Interviewer: The target is a cystatin domain-containing protein from Parasitiformes.

Target sequence: MPMCGSTGSVKPVDDECRDVLGRVREGCEEKAGKKFEYFEPIHYKTQLVNGINFFIKVKIADNDYLHVRAHKSFQDEVTLWGIQQSKILEEEVHYFD

Starting minibinder: DAEAAAAERLLSPEERRTLAEVRRSYEEAVRKAESPARIRRLIRSWERGLVYIQDNISPNLWPAVRGVTEENIALLRRKLAALEQ

The predicted pose of the binder on its target:
């Protein structure tokens, strides 16, 4: 799948990040097979495609993080593409399939 | 805009395809947006998106994408004004 831009610099959480993450929370819980008591975004990166990919580091417990990949179309539709579990804080969030 | 036009002449074939896809997607979204609430949401989304796109995009592609985005925001604002009369 062609990708026009690389992932950018790490960005602090803002309203855009919170909106995207909120829309995919249920999907993240389904993929992880559990409900999260804590679901706090830490930082994120974006990437221009046909729309915008979001790669978000999310804290779900002490020393337990997810990396979340979501896509926001230019029609303002957000879909969850995947999660990576068992991440640590120091692990860089980046592109993943 | 002269800057956007100059930048477009420098795009690779892949960048041209991406710009065309982006343009088509914006145009479709403008056409489909029929309520003031939806239109306001799209404008906010696209204005925020420009910040993130600029951060990680090639120098030649950025002016073109900015231009297409701003053109389509303007179309949404005109459509919004018409709906609220």
């Amino acid at each position: 799948m062609p990708m026009c831009g690389s992932t950018g610099s790490v960005k602090p959480v803002d309203d855009e990040c919170r909106d995207v993450l909120g829309r995919v929370r249920e999907g993240c819980e389904e993929k992880a097979g559990k409900k999260f008591e804590y679901f706090e975004p830490i930082h994120y990166k974006t990437q221009l495609v046909n729309g915008i990919n979001f790669f978000i580091k999310v804290k779900i417990a002490d020393n337990d993080y997810l990396h979340v990949r979501a896509h926001k179309s230019f029609q303002d539709e957000v879909t969850l593409w995947g999660i990576q579990q068992s991440k640590i804080l120091e692990e860089e969030v980046h592109y993943f399939d | 805009d002269a800057e956007a036009a100059a930048a477009e002449r420098l795009l690779s074939p892949e960048e041209r395809r991406t710009l065309a896809e982006v343009r088509r997607s914006y145009e479709e979204a403008v056409r489909k947006a029929e309520s003031p609430a939806r239109i306001r949401r799209l404008i906010r989304s696209w204005e925020r998106g420009l910040v993130y796109i600029q951060d990680n995009i090639s120098p030649n592609l950025w002016p073109a994408v900015r231009g297409v985005t701003e053109e389509n925001i303007a179309l949404l604002r005109r459509k919004l004004a018409a709906l609220e009369q």

Designer: Nothing here is measured in a lab: the structures are computed, and each effect is judged by a prediction model's interface score.

Interviewer: What do Glu21Arg and Lys32Asn do in the binder's second helix?

Designer: The mutant is level by the score, so the parent stays. Arg21 only grazes the target's Asn50, as glutamate does, and Asn32 brushes the target's Gln75, where lysine has no lasting contact.

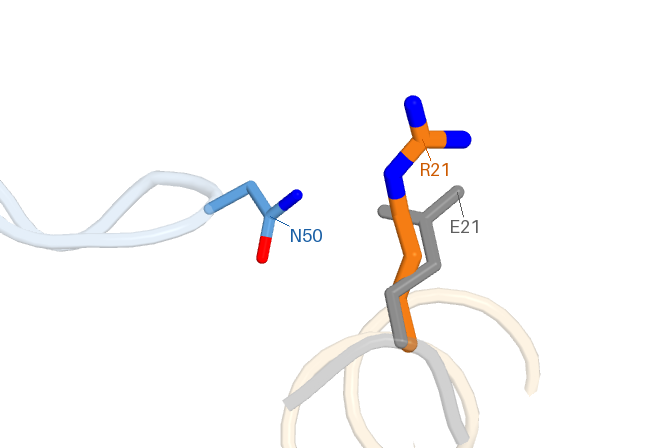
Glu21Arg near the target's Asn50, with the old side chain gray, the new one orange and target residues blue. Throughout, dashed lines are the polar contacts of just the one model drawn; a bond that most other predictions lack is treated as absent in the text.

Interviewer: And Tyr26Arg, in the same helix?

Designer: It is predicted to bind far worse. Tyr26 rests against the target's Phe74, and a flexible, charged side chain probably replaces that aromatic packing poorly. The mutant has no reliable modelled placement.

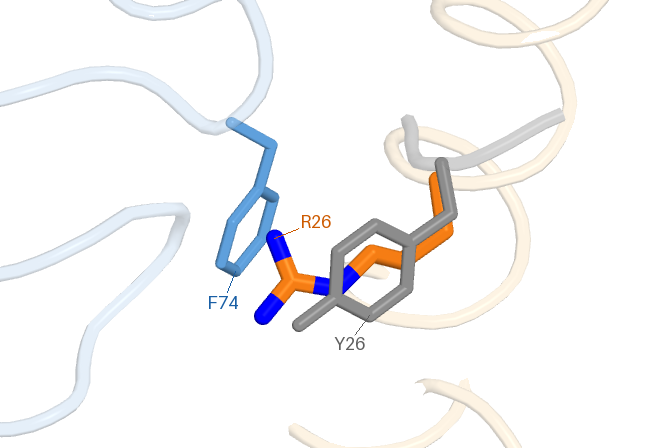
Tyr26Arg beside the target's Phe74.

Interviewer: What about Tyr52His with Asn56Glu, in the third helix?

Designer: This mutant is superior by the score and becomes the parent. Tyr52 hydrogen-bonds to the target's Asp14 and Tyr44. The smaller His52 bonds to Glu16 instead, packs against Tyr44, and keeps the packing on Lys11 and Thr46.

Asn56 already bonds to the target's backbone at Ser6 and Thr46. The longer Glu56 retains bonds to both residues, adds one to the Leu48 backbone, and lies against Gly8, Thr46 and Gln47. The binder's Arg48 loses its salt bridge to the target's Glu16, but the richer network may compensate. Neither substitution can be credited alone.

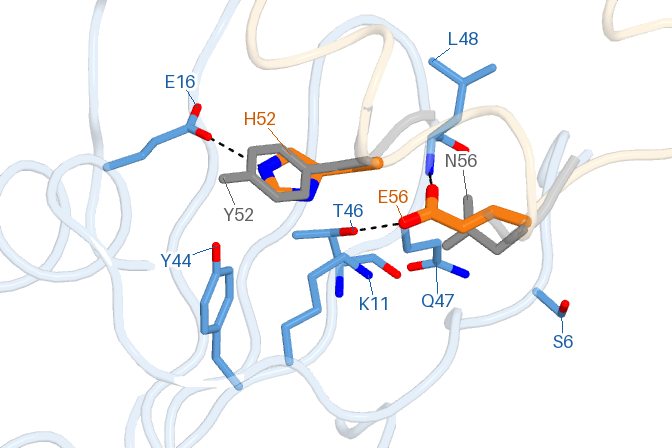
Tyr52His and Asn56Glu among the target's Ser6, Lys11, Glu16, Tyr44, Thr46, Gln47 and Leu48.

Interviewer: Back in the second helix, how does Ser25Gly fare?

Designer: It is expected to be a weaker binder and is dropped. Ser25 hydrogen-bonds to the target's Asn50 and packs against Phe74. Glycine loses the bond and hardly reaches the ring, which likely matters in this parent.

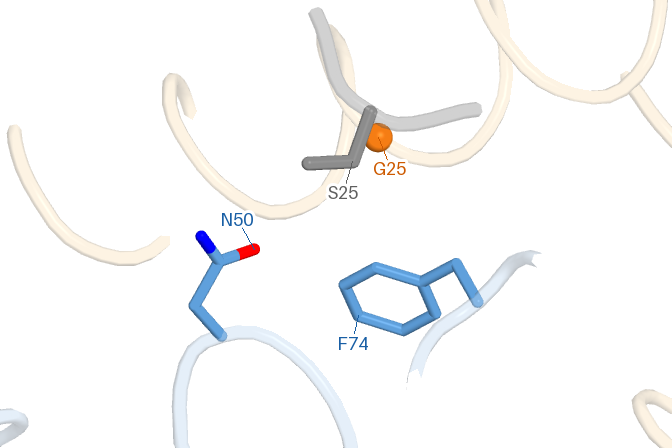
Ser25Gly near the target's Asn50 and Phe74.

Interviewer: Take Gly49Ser with Glu56Ile, both in the third helix.

Designer: The pair is inferior by the score. Ser49, like glycine, only skims the target. Ile56 packs against the target's Gly8, Thr46, Gln47 and Leu48, but glutamate's hydrogen bonds disappear. That suggests this site wants a polar partner, though Ser49 may contribute.

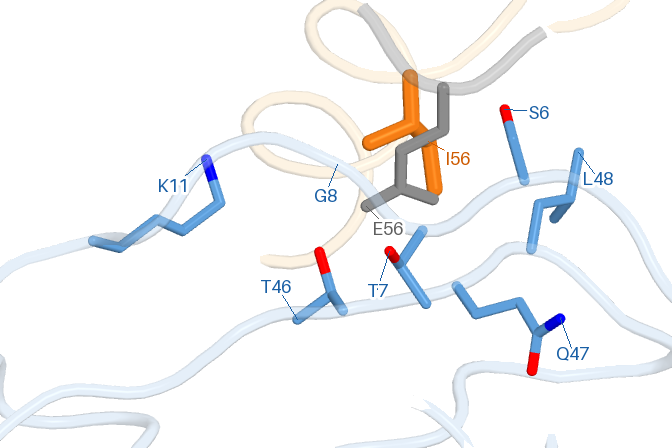
Glu56Ile beside the target's Ser6, Gly8, Thr46, Gln47 and Leu48.

Interviewer: What happens with Glu28Asp and Ala29Asn in the second helix?

Designer: The mutant is predicted to bind much worse, with no trustworthy pose to inspect. In the parent, both positions lightly touch the target's Gln75, and Ala29 also grazes Phe74. Asparagine may crowd that spot, and both new residues favor helices less, but the cause is uncertain.

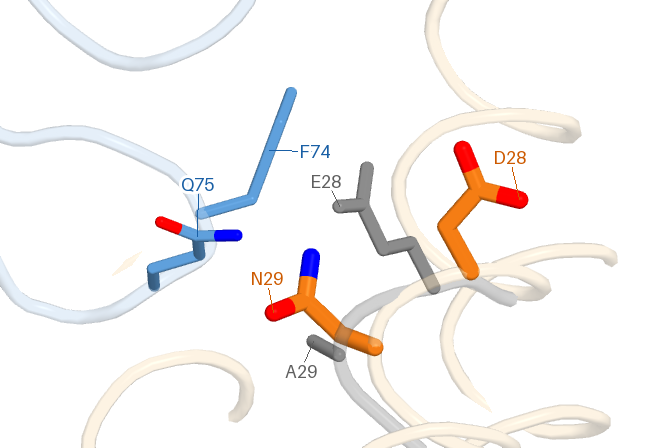
Glu28Asp and Ala29Asn near the target's Phe74 and Gln75.

Interviewer: Suppose Ser25Gly comes together with Glu21Met.

Designer: That mutant is expected to be a stronger binder, and both substitutions carry forward. Where Glu21 scarcely meets the target's Asn50, the flexible, nonpolar Met21 packs against Cys4, Val49 and Asn50. Gly25 again gives up the Asn50 bond, while the binder's Val22 gains contact with the target's Leu48. Since Ser25Gly alone is unfavorable, methionine probably drives the gain.

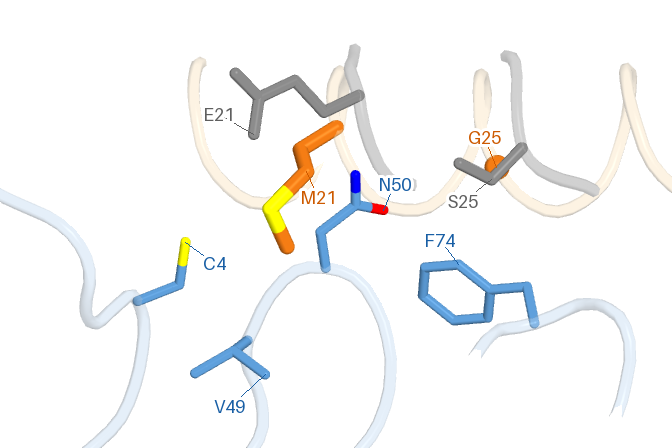
Glu21Met and Ser25Gly with the target's Cys4, Val49, Asn50 and Phe74.

Interviewer: Does Asp55Glu, in the third helix, make a difference?

Designer: It is predicted to bind better and becomes the parent. Glu55 keeps aspartate's salt bridge to the target's Lys11, its hydrogen bonds to Ser9 and its packing on Gly8. It also packs against Ser9, and the neighboring binder residue Glu56 settles against the target's Ser6. The extra carbon seems to let the same charge fit more snugly.

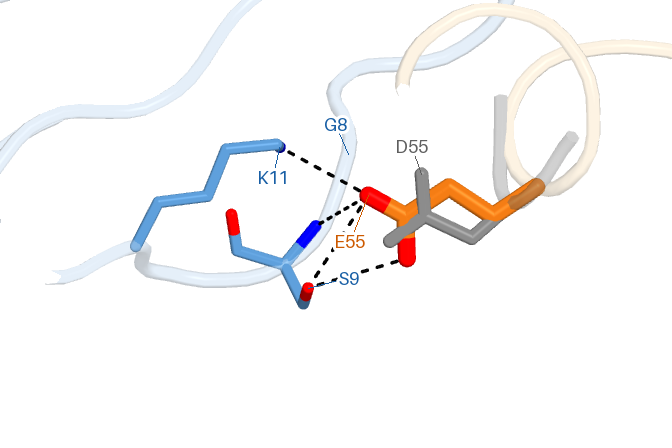
Asp55Glu with the target's Gly8, Ser9 and Lys11.

Interviewer: How about Arg24Ala in the second helix with Pro63Leu in the fourth?

Designer: By the score, this mutant is inferior. Neither position holds a contact with the target, before or after. The binder's Val22 loses its packing on the target's Leu48, so the effect may be indirect.

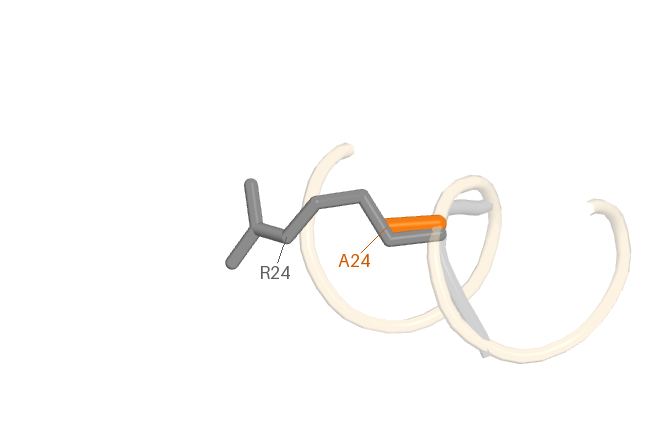
Arg24Ala, with no target residue close enough to draw.

Interviewer: And Leu42Arg with Glu56Asn, in the third helix?

Designer: A far weaker binder is expected. Arg42 preserves leucine's packing on the target's Gln75 and bonds to its backbone, but the binder's Arg38 loses its own bond there. The shorter Asn56 bonds to the target's Gly8 and Thr46 while losing Ser6 and Leu48. The binder's Thr18 and Met21 also leave the target's Cys4. Either substitution could be responsible.

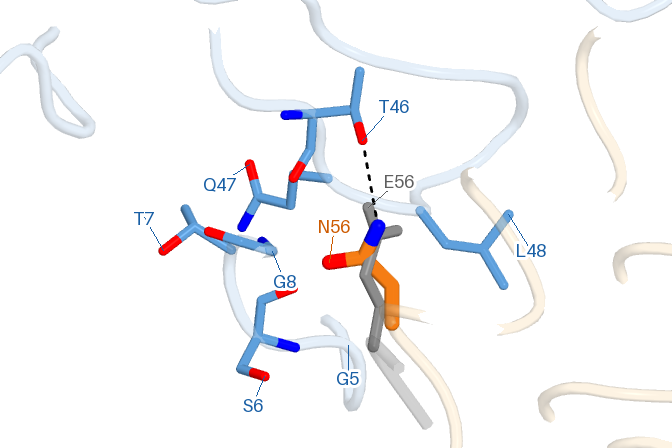
Glu56Asn near the target's Ser6, Gly8, Thr46, Gln47 and Leu48.

Interviewer: What comes of Ser45Phe and His52Asn along that helix?

Designer: They are far inferior by the score. Phe45 trades serine's hydrogen bond to the target's Lys72 for packing against Ile52, Lys72, Phe74 and Asp76. Asn52 loses histidine's packing and its Glu16 bond, and the binder's Glu55 loses contacts with the target's Gly8 and Ser9. Added bulk at one site apparently fails to offset those losses.

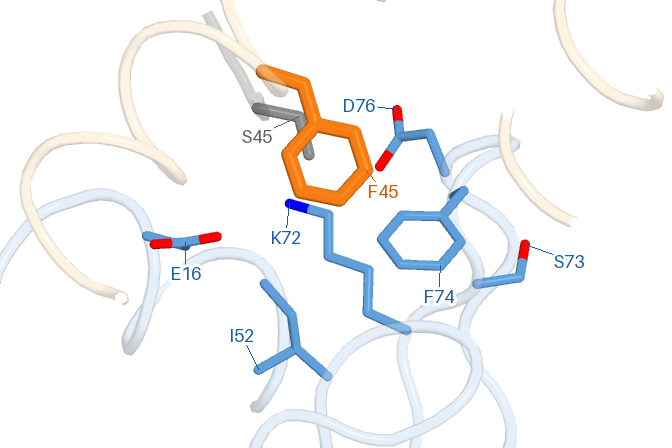
Ser45Phe among the target's Ile52, Lys72, Phe74 and Asp76.

Interviewer: Consider Met21Ser with His52Asp.

Designer: Predicted binding is much worse. Ser21 is too short to preserve methionine's packing on the target's Cys4, Val49 and Asn50. Asp52 forms a salt bridge with the target's Lys11 and a hydrogen bond to Tyr44, but places negative charge near Asp14 and Glu16. Lost packing and repulsion are both plausible causes.

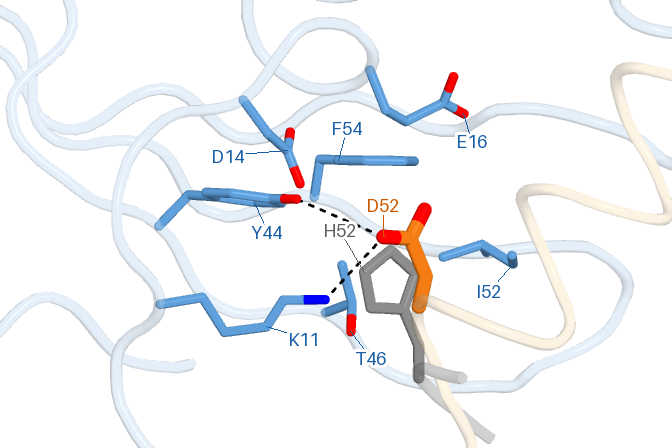
His52Asp near the target's Lys11, Asp14, Glu16, Tyr44 and Thr46.

Interviewer: What about Leu42Phe and Ile53Lys in the third helix?

Designer: The mutant is predicted to bind worse. Phe42 still meets the target's Gln75, but Lys53 abandons isoleucine's nonpolar contact with Leu48. The binder shifts, gaining contacts with the target's Asp76 while its Met21 leaves Cys4. A charge probably suits Leu48 poorly, though the bulkier Phe42 could also cause the shift.

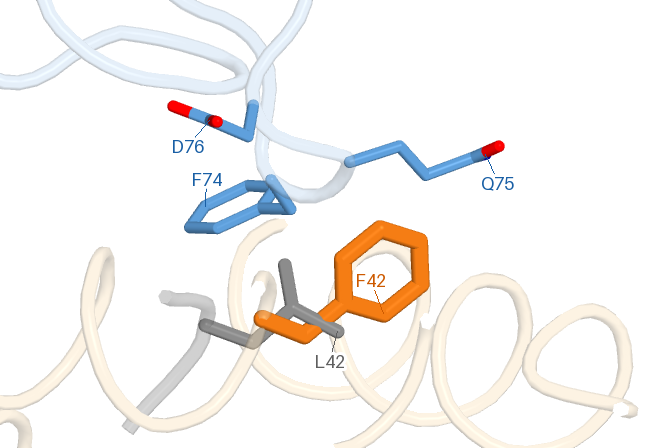
Leu42Phe beside the target's Phe74, Gln75 and Asp76.

Interviewer: What does Pro63Leu do by itself?

Designer: It is inferior by the score. Neither side chain engages the target, so direct contacts don't explain this. The binder's Val22 again loses the target's Leu48, although its Ile57 gains that contact. Proline may help set the shape of the fourth helix.

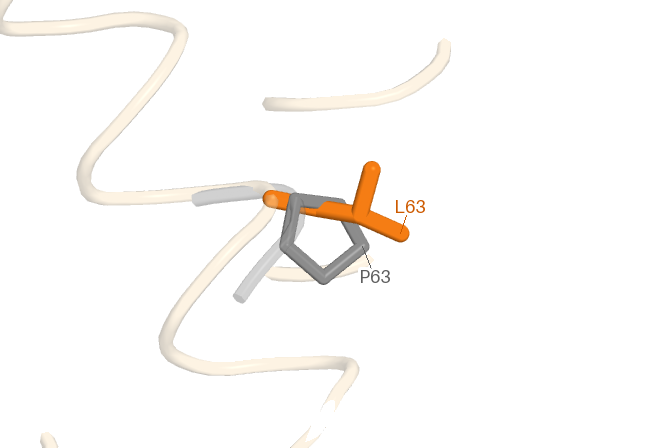
Pro63Leu, with no target residue within drawing range.

Interviewer: And Arg17Ala, in the second helix?

Designer: Predicted binding is about the same, and the parent stays. Neither residue has a steady target contact. A new hydrogen bond from the binder's Glu28 to the target's Gln75 brings no clear benefit.

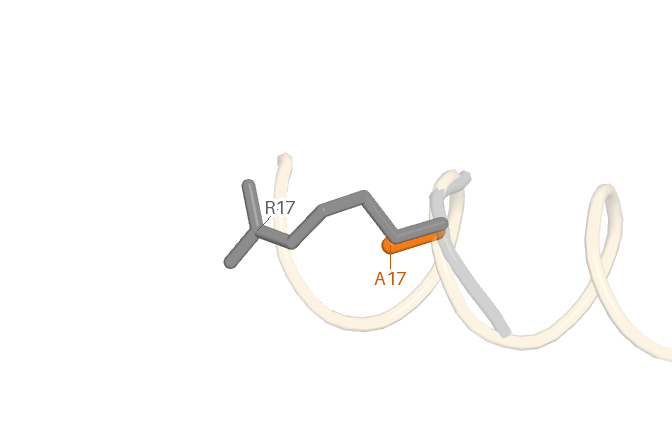
Arg17Ala, with no target residue near enough to show.

Interviewer: How does Arg24Ala fare alone?

Designer: It ties with the parent by the score and isn't kept. Neither arginine nor alanine engages the target here, which points to Pro63Leu as the cost in their earlier pairing.

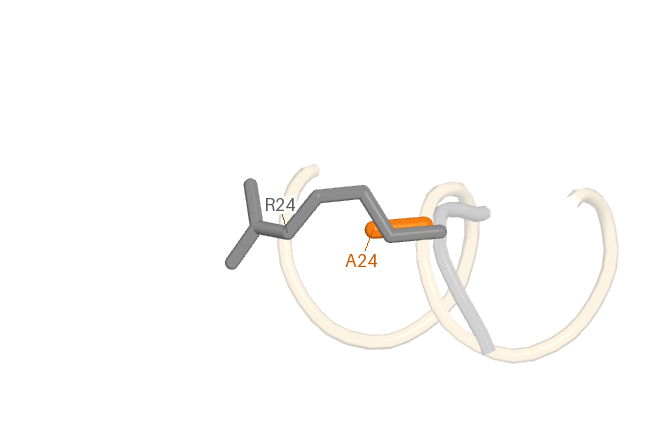
Arg24Ala, with no nearby target residue to draw.

Interviewer: What about Gly25Ser, with Arg38Thr in the third helix?

Designer: The mutant is expected to bind about as well, so the parent stands. Ser25 regains the target's Asn50 and Phe74, replacing a bond from glycine's backbone to Gln75. Thr38 loses arginine's bond to the Gln75 backbone. The effects may cancel, or both may be small.

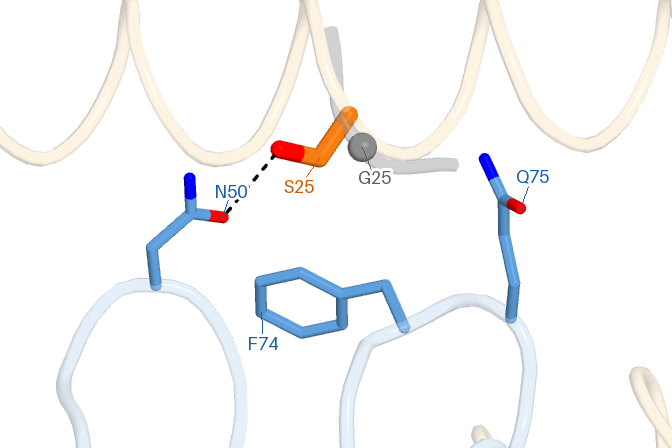
Gly25Ser with the target's Asn50, Phe74 and Gln75.

Interviewer: What follows from Glu55Asn?

Designer: A weaker binder is expected. The shorter, neutral Asn55 loses glutamate's contacts with the target's Gly8, Ser9 and Lys11, and the binder's Glu56 loosens at Ser6 and Gly8. Because aspartate holds the Lys11 salt bridge at a similar length, charge seems important here.

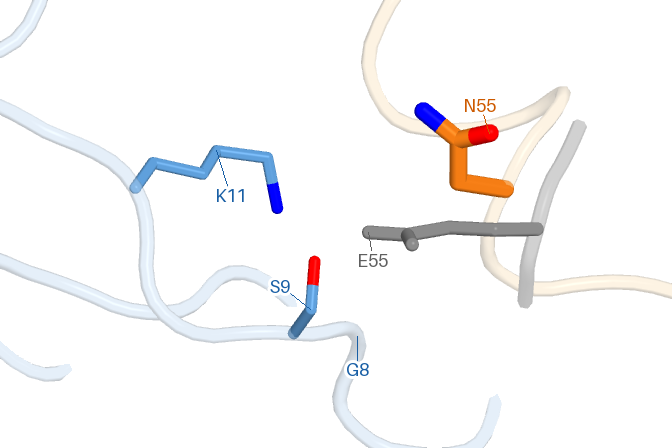
Glu55Asn near the target's Gly8, Ser9 and Lys11.

Interviewer: And Met21Phe with Leu42Thr?

Designer: This mutant is predicted to bind far worse. The rigid Phe21 keeps the target's Val49 and Asn50 but misses Cys4. The smaller Thr42 loses leucine's packing on Gln75 and only brushes Phe74. Both losses may matter.

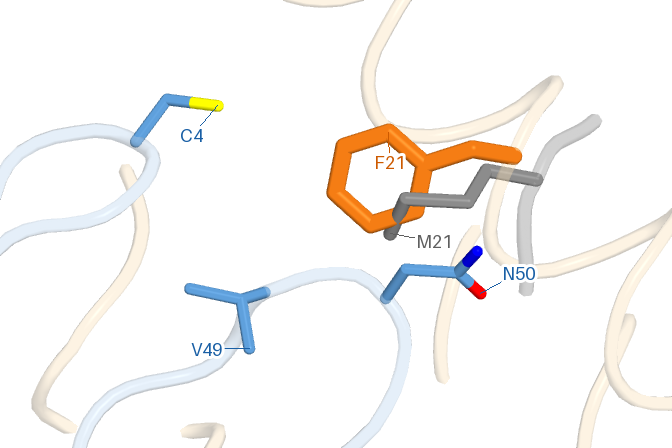
Met21Phe near the target's Cys4, Val49 and Asn50.

Interviewer: Which design comes out best?

Designer: The one carrying Glu21Met, Ser25Gly, Tyr52His, Asp55Glu and Asn56Glu. It is predicted to bind far better than the start, with a confidently modelled interface.

Final sequence: DAEAAAAERLLSPEERRTLAMVRRGYEEAVRKAESPARIRRLIRSWERGLVHIQEEISPNLWPAVRGVTEENIALLRRKLAALEQ

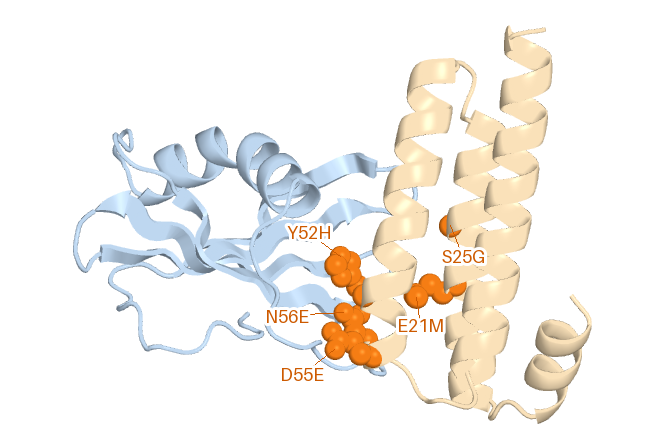
The final complex, with the target pale blue, the binder pale orange and side chains that differ from the start as orange spheres.

Interviewer: What does this target want from a binder?

Designer: In the third helix, the predictions favor glutamate at 55 for the target's Ser9 and Lys11, and glutamate at 56 for Ser6, Thr46 and the Leu48 backbone. Histidine at 52 suits the mixed charges of the target's Lys11 and Glu16, though the evidence for 52 and 56 comes from paired substitutions.

They also favor packing from the binder's Met21 against the target's Cys4 and Val49, Tyr26 against Phe74, Leu42 against Gln75, and Ile53 against Leu48. Small residues at binder positions 29 and 45, and proline at 63, look worth keeping, while 17 and 24 tolerate alanine.

The predictions argue against arginine at 26 and losing the charge at 55. More tentatively, avoid an acid at 52, lysine at 53, and a nonpolar side chain at 56.